User: The target is the damage-inducible protein DinB from Spirochaetia.

Target sequence: MTESLLDYDTWAYNRVKDHTIQLNEEQFNRDLGDGIGSIKEKLKHLNWAEEIWARRIQGEDPGSDVPVADSSEPGSFFEFWDSSRSKNFARLRSELQAEPGRIVRYQNTRGDRFEQPLWQIALHVVNHGTFHRGQLSSMHRRLTGNPMPLDMILYHRS

Starting minibinder: SMTPEEQEKRRIYEAARQALSDAGEEFVEKGILSDDEAEEAIDKGMQFVTEALGKDFLIKLLLAS

The predicted pose of the binder on its target:
Amino acid sequence: MTESLLDYDTWAYNRVKDHTIQLNEEQFNRDLGDGIGSIKEKLKHLNWAEEIWARRIQGEDPGSDVPVADSSEPGSFFEFWDSSRSKNFARLRSELQAEPGRIVRYQNTRGDRFEQPLWQIALHVVNHGTFHRGQLSSMHRRLTGNPMPLDMILYHRS
Amino acid sequence: SMTPEEQEKRRIYEAARQALSDAGEEFVEKGILSDDEAEEAIDKGMQFVTEALGKDFLIKLLLAS
């Protein structure tokens, strides 16, 4: 049915959510050592990156301090993120449909200026999510003994 | 909908992305790269794939019909 990379990204997000809400609070917040951090910290980074790009696409210059999910309870964490993600990705899809070649101008946190077409930013958002969700699958295996099956072949089979 | 040729390009894109992500994850796990370094390396590797497949295809892949 759905074959887009944006639909894959949402499918993968929901698959991570479904596995993560089964964790108790201790597991969700456990520092896994060796600089890996916790499931919560990795998910905050993903929410942060999504929010940063959503604001840049809208012409804002957000710096690094944007509102992200921060509850230590997984269900409440995803309640916050579900809402912001739904809005951000609906806007991204709508803007891609209207003008995928629109040039977005933005600054990084060091103040360097960039400009890129919207479609390149959309690819980056999906690829960034895909990389970190692979790490989340490995972290979940450390916690529970089982990975989260997230690769795109599984998406196409479902 | 995608033609058979476009479906093959999609398969190639997804396979390349997965391979680069798997390699990046392993380098991070072994302490060879930081998360940021792995992200940058993956983005650079995907530039080749993106150039080979072309802008019009990738926009279609993002939105699909």
């Amino acid at each position: 049915m759905t074959e887009s990379l944006l639909d894959y990204d949402t499918w993968a997000y929901n698959r991570v959510k479904d596995h993560t809400i089964q964790l108790n609070e201790e597991q969700f917040n456990r520092d896994l050592g060796d600089g890996i951090g916790s499931i919560k910290e990795k998910l905050k980074h993903l929410n942060w990156a999504e929010e940063i790009w959503a604001r840049r696409i809208q012409g804002e210059d957000p710096g690094s301090d944007v509102p992200v999910a921060d509850s230590s309870e997984p269900g409440s964490f995803f309640e916050f993120w579900d809402s912001s993600r739904s809005k951000n990705f609906a806007r991204l899809r709508s803007e891609l449909q209207a003008e995928p070649g629109r040039i977005v101008r933005y600054q990084n946190t060091r103040g360097d200026r960039f400009e890129q077409p919207l479609w390149q930013i959309a690819l980056h958002v999906v690829n960034h999510g895909t990389f970190h969700r692979g790490q989340l699958s490995s972290m979940h295996r450390r916690l529970t003994g089982n990975p989260m099956p997230l690769d795109m072949i599984l998406y196409h089979r479902s | 909908s995608m033609t058979p040729e476009e479906q093959e390009k999609r398969r190639i894109y997804e396979a390349a992305r997965q391979a680069l992500s798997d390699a990046g994850e392993e380098f991070v796990e072994k302490g060879i790269l930081s998360d940021d370094e792995a992200e940058e390396a993956i983005d650079k590797g995907m530039q080749f794939v993106t150039e080979a497949l072309g802008k019009d295809f990738l926009i279609k892949l993002l939105l699909a019909s």

Expert: All structures and binding outcomes here are predictions from a modeled interface, not measurements.

User: What does Glu14→Met/Gln18→Phe do in the binder's first helix? Glu14 touches target Met152 and hydrogen-bonds to His156, while Gln18 rests against target Asp151.

Expert: The pair is predicted to be helpful, and this variant becomes the parent sequence. Met14 contacts target Leu5, Tyr8 and Met152, and Phe18 meets target Tyr8, Thr130, Asp151 and Met152. Covering this largely nonpolar patch probably outweighs the lost hydrogen bond, though neither mutation can be credited alone.

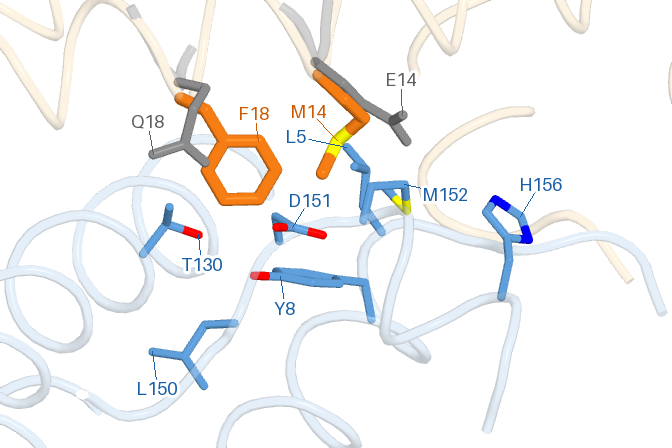
Glu14→Met/Gln18→Phe, with old side chains gray, new ones orange and target residues, including Leu5, Tyr8 and Met152, blue. Each close-up shows one of several predicted models, with close polar atoms joined by dashes; only those that persist from model to model count as bonds in the text.

User: What about Tyr13→Arg in the same helix? The tyrosine lies against target Leu5 and hydrogen-bonds to Asn127.

Expert: It is predicted to be very harmful. No reliable bound arrangement emerges, so new contacts cannot be described. A flexible, charged side chain may be a poor substitute for a ring beside target Leu5.

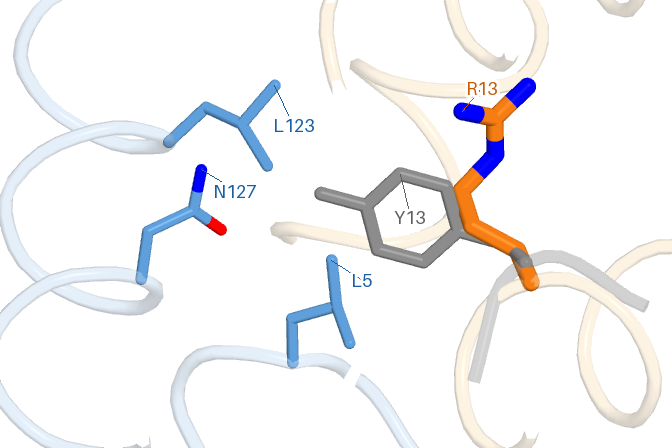
Tyr13→Arg near target Leu5, Leu123 and Asn127.

User: Binder Arg10, also in the first helix, touches target Glu3 and His156. How does Arg10→Glu fare?

Expert: Reversing the charge is predicted to be harmful. Glu10 sits close to target Glu3, and the two negative groups probably repel.

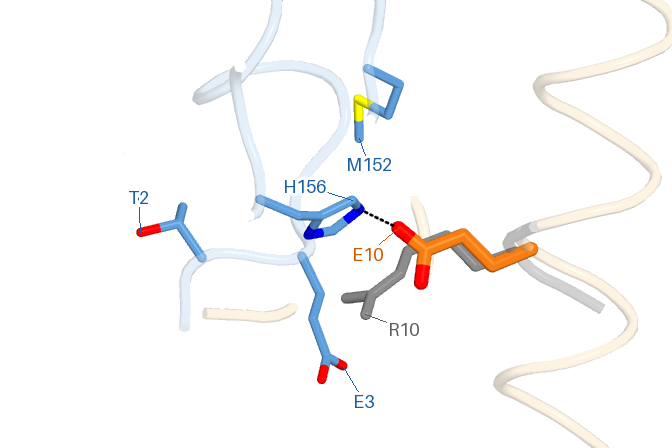
Arg10→Glu beside target Glu3 and His156.

User: And Leu63→Lys, in the third helix? The leucine contacts target Arg93, Leu96 and Gln97.

Expert: This mutation is predicted to be strongly harmful. Lysine keeps target Leu96 and Gln97 but loses Arg93. Binder Glu39 gains contact with target His132, while the backbone hydrogen bond between binder Leu62 and target Leu6 disappears. A positive charge near target Arg93 and nonpolar Leu96 may unsettle this end of the helix.

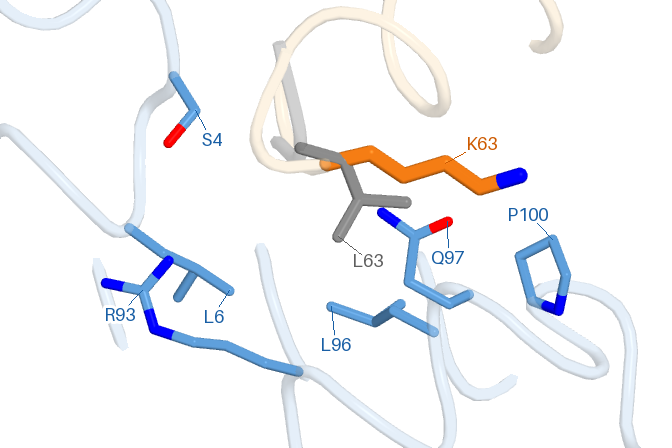
Leu63→Lys among target Arg93, Leu96 and Gln97.

User: What does Arg10→His do where arginine meets target Glu3 and His156?

Expert: Histidine is predicted to be harmful. It touches target Glu3 and hydrogen-bonds to its backbone, but loses His156, and binder Leu62 loses its backbone bond to target Leu6. Being shorter and mostly uncharged, histidine probably complements the glutamate less well.

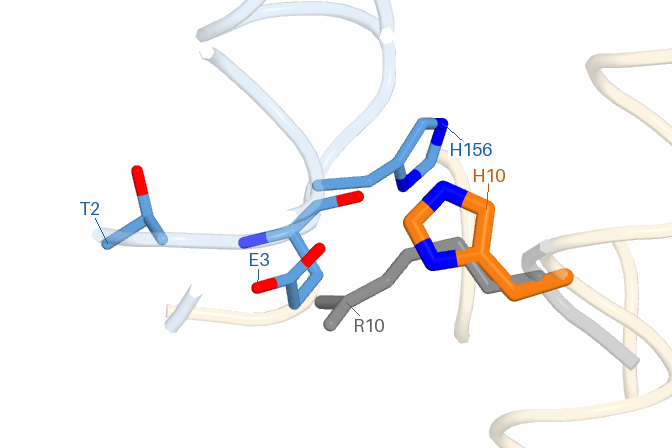
Arg10→His with target Thr2, Glu3 and His156.

User: In the third helix, binder Leu62 nestles among target Leu5, Trp119, Ala122 and Leu123, with that backbone bond to Leu6. What about Leu62→Val?

Expert: The change is predicted to be harmful. Valine retains only target Ala122 and Leu123, and binder Asp43 loses a hydrogen bond to target His124. Valine seems too short to fill this hydrophobic pocket.

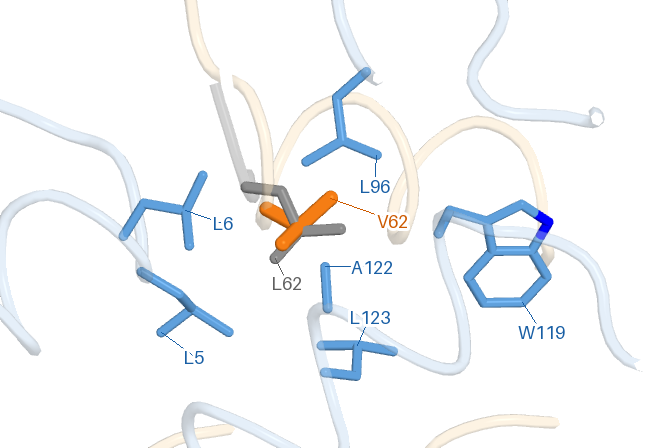
Leu62→Val among target Leu5, Trp119, Ala122 and Leu123.

User: How about Ser21→Met? This first-helix serine only grazes target Thr130 and Phe131.

Expert: It is predicted to be harmless, but brings no gain and is not kept. Met21 contacts target Asn127 and Thr130, and binder Arg17 and Glu39 add contacts. However, binder Met14 loses target Tyr8, and Phe18 loses target Thr130 and Asp151, so the changes may cancel.

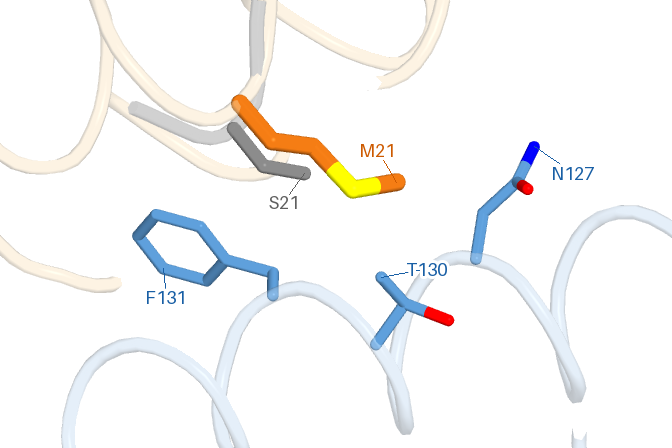
Ser21→Met beside target Asn127, Thr130 and Phe131.

User: And Ile59→Val, where the third helix leans on target Pro100 and Trp119?

Expert: This variant is predicted to be neutral, and the parent sequence stays. Valine reaches both partners, suggesting that the extra carbon is dispensable, although binder Met14 slips off target Tyr8.

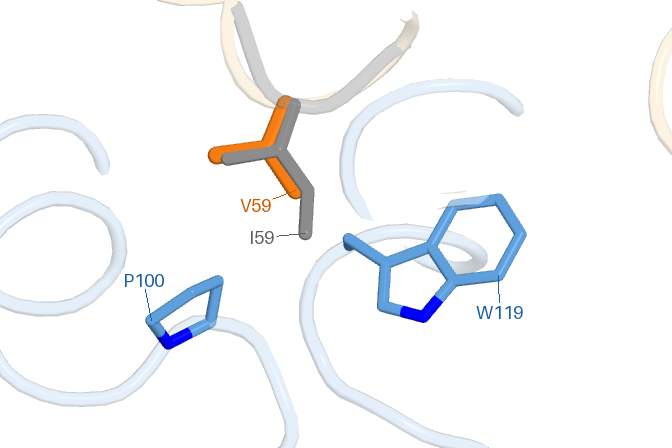
Ile59→Val against target Pro100 and Trp119.

User: What does Tyr13→His do, given tyrosine's contact with target Leu5 and bond to Asn127?

Expert: The swap is predicted to be harmless, though it is not adopted. His13 keeps target Leu5 without bonding to Asn127, and binder Arg10 gains a hydrogen bond to target His156. Taken with the arginine result, this suggests that the ring matters more than the hydroxyl.

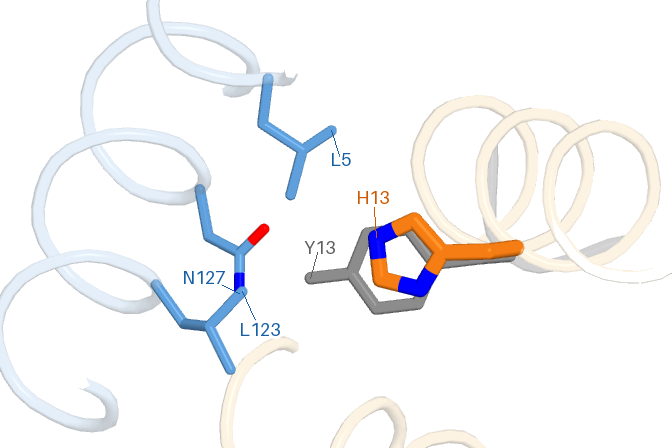
Tyr13→His near target Leu5, Leu123 and Asn127.

User: Binder Glu25, in the first helix, touches target Gln135 and hydrogen-bonds to Ser138. What about Glu25→Asp?

Expert: Shortening it is predicted to be harmful. Aspartate keeps both interactions, so the contacts do not explain the result. Its weaker tendency to form helices might contribute.

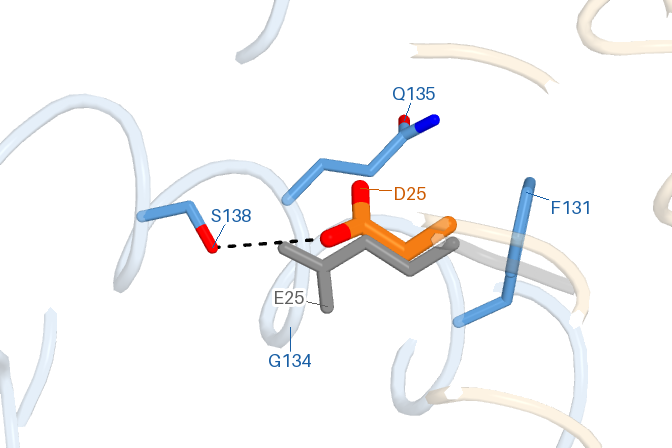
Glu25→Asp beside target Gln135 and Ser138.

User: How does Leu62→Met fare in the pocket of target Leu5, Trp119, Ala122 and Leu123?

Expert: It is predicted to be harmful. Methionine adds packing against target Leu6 and Leu96 but loses Trp119 and the backbone bond to Leu6. Binder Asp43 and Leu63 also lose target His124 and Arg93, respectively. The pocket apparently prefers leucine's shape, and hydrophobicity alone is not enough.

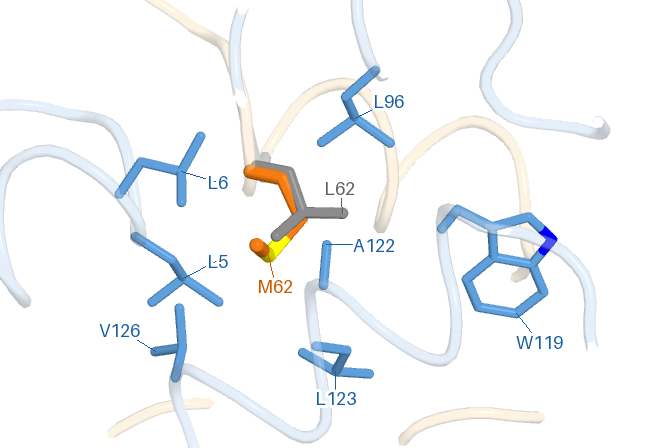
Leu62→Met among target Leu5, Leu6, Leu96 and Trp119.

User: And Glu39→Asp, in the second helix? The glutamate contacts target His128 and Phe131 and hydrogen-bonds to His132.

Expert: That is predicted to be harmless, and the parent sequence is unchanged. Aspartate gives up target His128 but keeps Phe131 and the His132 bond, which may be sufficient.

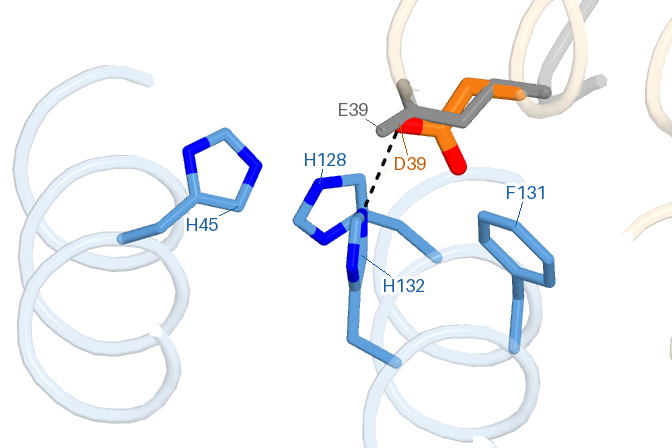
Glu39→Asp near target His128, Phe131 and His132.

User: What about Arg17→Asn/Leu62→Phe? First-helix Arg17 hydrogen-bonds to target Asn127 and touches Thr130, while Leu62 occupies the pocket beside target Trp119.

Expert: Together they are predicted to be very harmful. Asn17 merely touches target Asn127. Phe62 gains packing with target Leu6 and Leu96 but loses Trp119 and the backbone bond, and binder Leu63 loses target Arg93. Reduced reach at one site and excess bulk at the other could both contribute, but their effects cannot be separated.

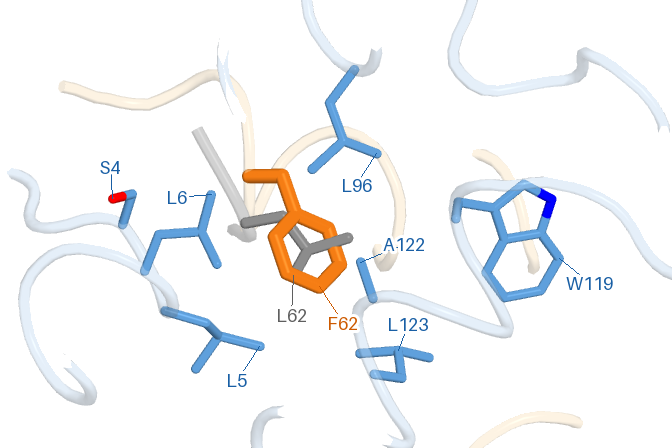
Leu62→Phe among target Leu5, Leu6, Leu96 and Trp119.

User: What happens with Glu25→Val, replacing the side chain that touches target Gln135 and bonds to Ser138?

Expert: Valine is predicted to be helpful and joins the parent sequence. It sits against target Phe131, Gly134 and Gln135, while binder Glu29 takes over the Ser138 bond. Binder Arg17 also gains target Leu5 and a bond to the Val126 backbone. A compact nonpolar group probably suits the surface around this glycine better than either acid.

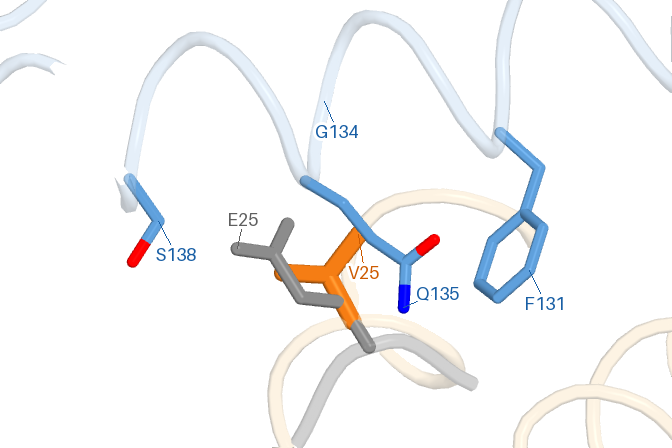
Glu25→Val against target Phe131, Gly134 and Gln135.

User: And Met2→Leu, in the binder's opening loop, where methionine has no consistent target contact?

Expert: It is predicted to be neutral and is not carried forward. Leu2 just brushes target Glu3, probably too peripherally to matter. Binder Arg17 loses its two new contacts and Leu58 loses target Trp119, without evident cost.

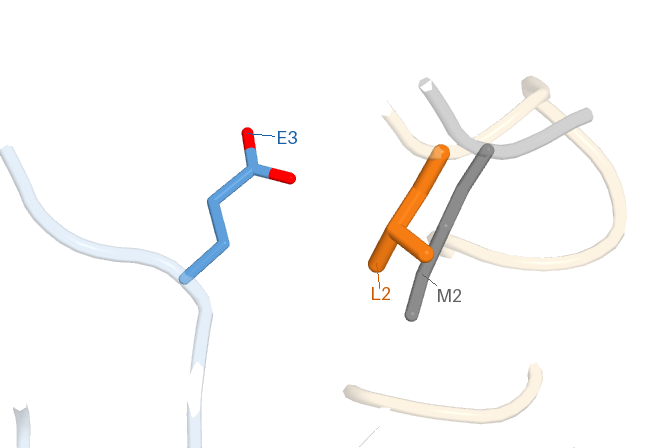
Met2→Leu near target Glu3.

User: Binder Arg17 now touches target Leu5 and Thr130 and hydrogen-bonds to Asn127, Thr130 and the Val126 backbone. What does Arg17→Met do?

Expert: This mutation is predicted to be helpful, so it enters the parent sequence. Methionine forgoes those bonds and lies against target Val126, Asn127 and Thr130. Binder Ser21 gains target Thr130, and Met2 touches and bonds to target Glu3. A long nonpolar chain may cover this surface without the cost of stripping water from a charge.

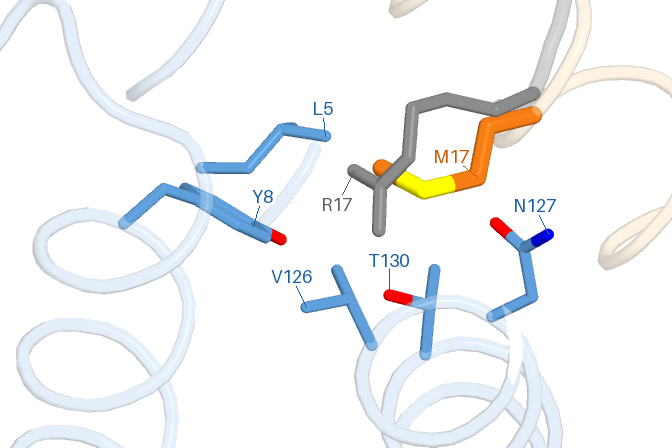
Arg17→Met beside target Val126, Asn127 and Thr130.

User: How about Arg10→Lys? Arginine currently touches target Glu3 and hydrogen-bonds to the Thr2 and Glu3 backbones.

Expert: Lysine is predicted to be harmless, though arginine stays. Those contacts persist, while binder Met2 loses target Glu3 and Tyr13 loses its bond to target Asn127. Given the glutamate and histidine results, a long, positive side chain seems to be what counts.

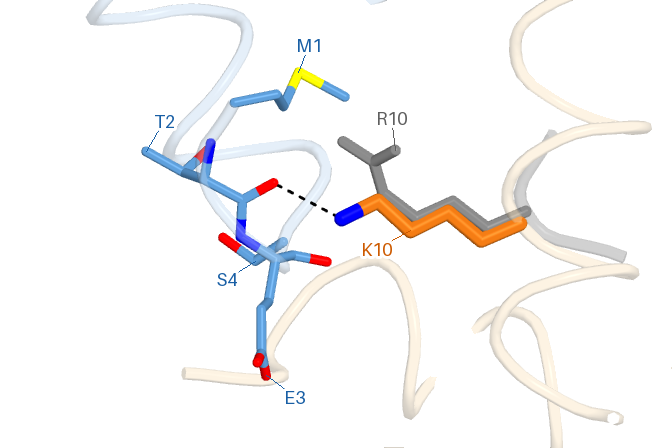
Arg10→Lys beside target Thr2 and Glu3.

User: And Phe18→Trp, where the ring now rests on target Tyr8 and Thr130?

Expert: The larger ring is predicted to be neutral and is not retained. It hydrogen-bonds to target Tyr8 and reaches Met152 and Tyr155, but leaves Thr130. Gains and losses elsewhere, including binder Met17 parting from target Val126, may even out.

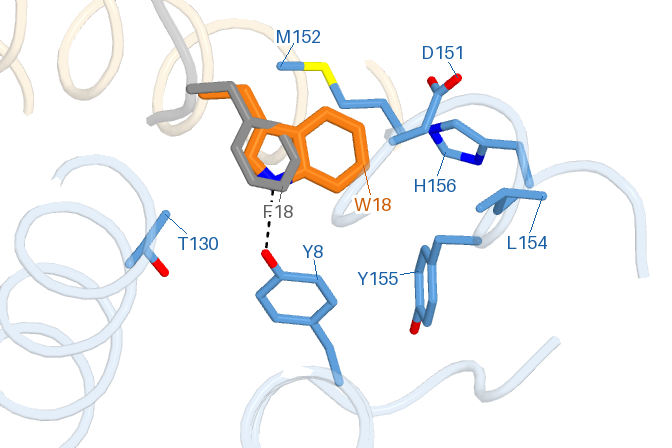
Phe18→Trp among target Tyr8, Met152 and Tyr155.

User: What about Asp35→Glu/Leu62→Phe? Second-helix Asp35 forms a salt bridge with target Lys42 and bonds to Gln135, while Leu62 fills its pocket by target Trp119.

Expert: The combination is predicted to be harmful. Glu35 preserves both interactions, whereas Phe62 gains target Leu96 but again loses Trp119 and the Leu6 backbone bond. That makes phenylalanine the likelier cause, although no variant isolates it.

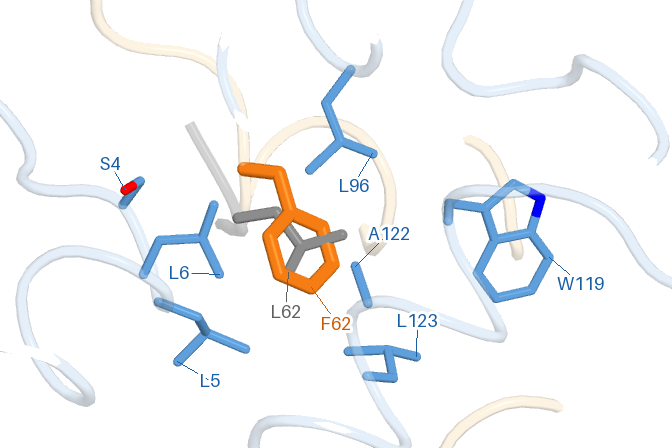
Leu62→Phe near target Leu6, Leu96, Trp119 and Leu123.

User: Which design comes out best overall?

Expert: The variant carrying Glu14→Met/Arg17→Met/Gln18→Phe/Glu25→Val is predicted to be far better than the starting design, with a confidently modeled interface.

Its sequence: SMTPEEQEKRRIYMAAMFALSDAGVEFVEKGILSDDEAEEAIDKGMQFVTEALGKDFLIKLLLAS

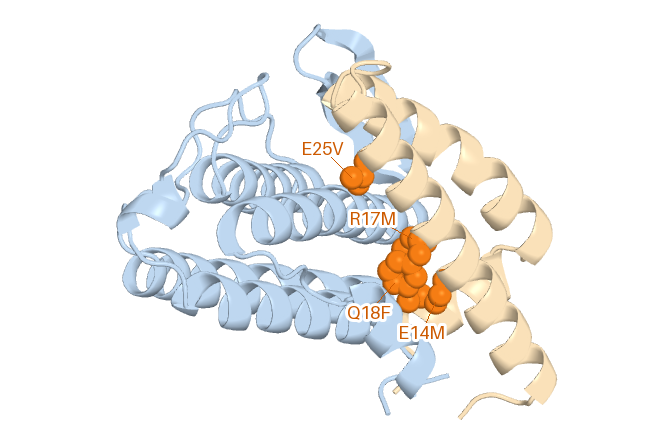
The final complex, with the target pale blue, the binder pale orange and side chains that differ from the start as orange spheres.

User: What does this target want from a binder?

Expert: The predictions favor a nonpolar face on the first helix: Met14 and an aromatic residue at 18 by target Tyr8, Met17 over target Val126 and Thr130, and Val25 against target Phe131 and Gly134. They also favor a long, positive side chain at binder position 10 near target Glu3, and a ring at 13 against target Leu5.

On the third helix, the preference is for leucine at 62, touching target Trp119 with its backbone bonded to Leu6, and at 63, beside target Leu96. The second helix supplies modeled polar contacts from Asp35, Glu39 and Asp43 to target Lys42, His132 and His124, respectively. Slightly shorter side chains are tolerated at binder positions 39 and 59.

The predictions argue against giving the binder glutamate or histidine at 10, arginine at 13, aspartate at 25 or lysine at 63, and against reshaping Leu62, even with another hydrophobic residue.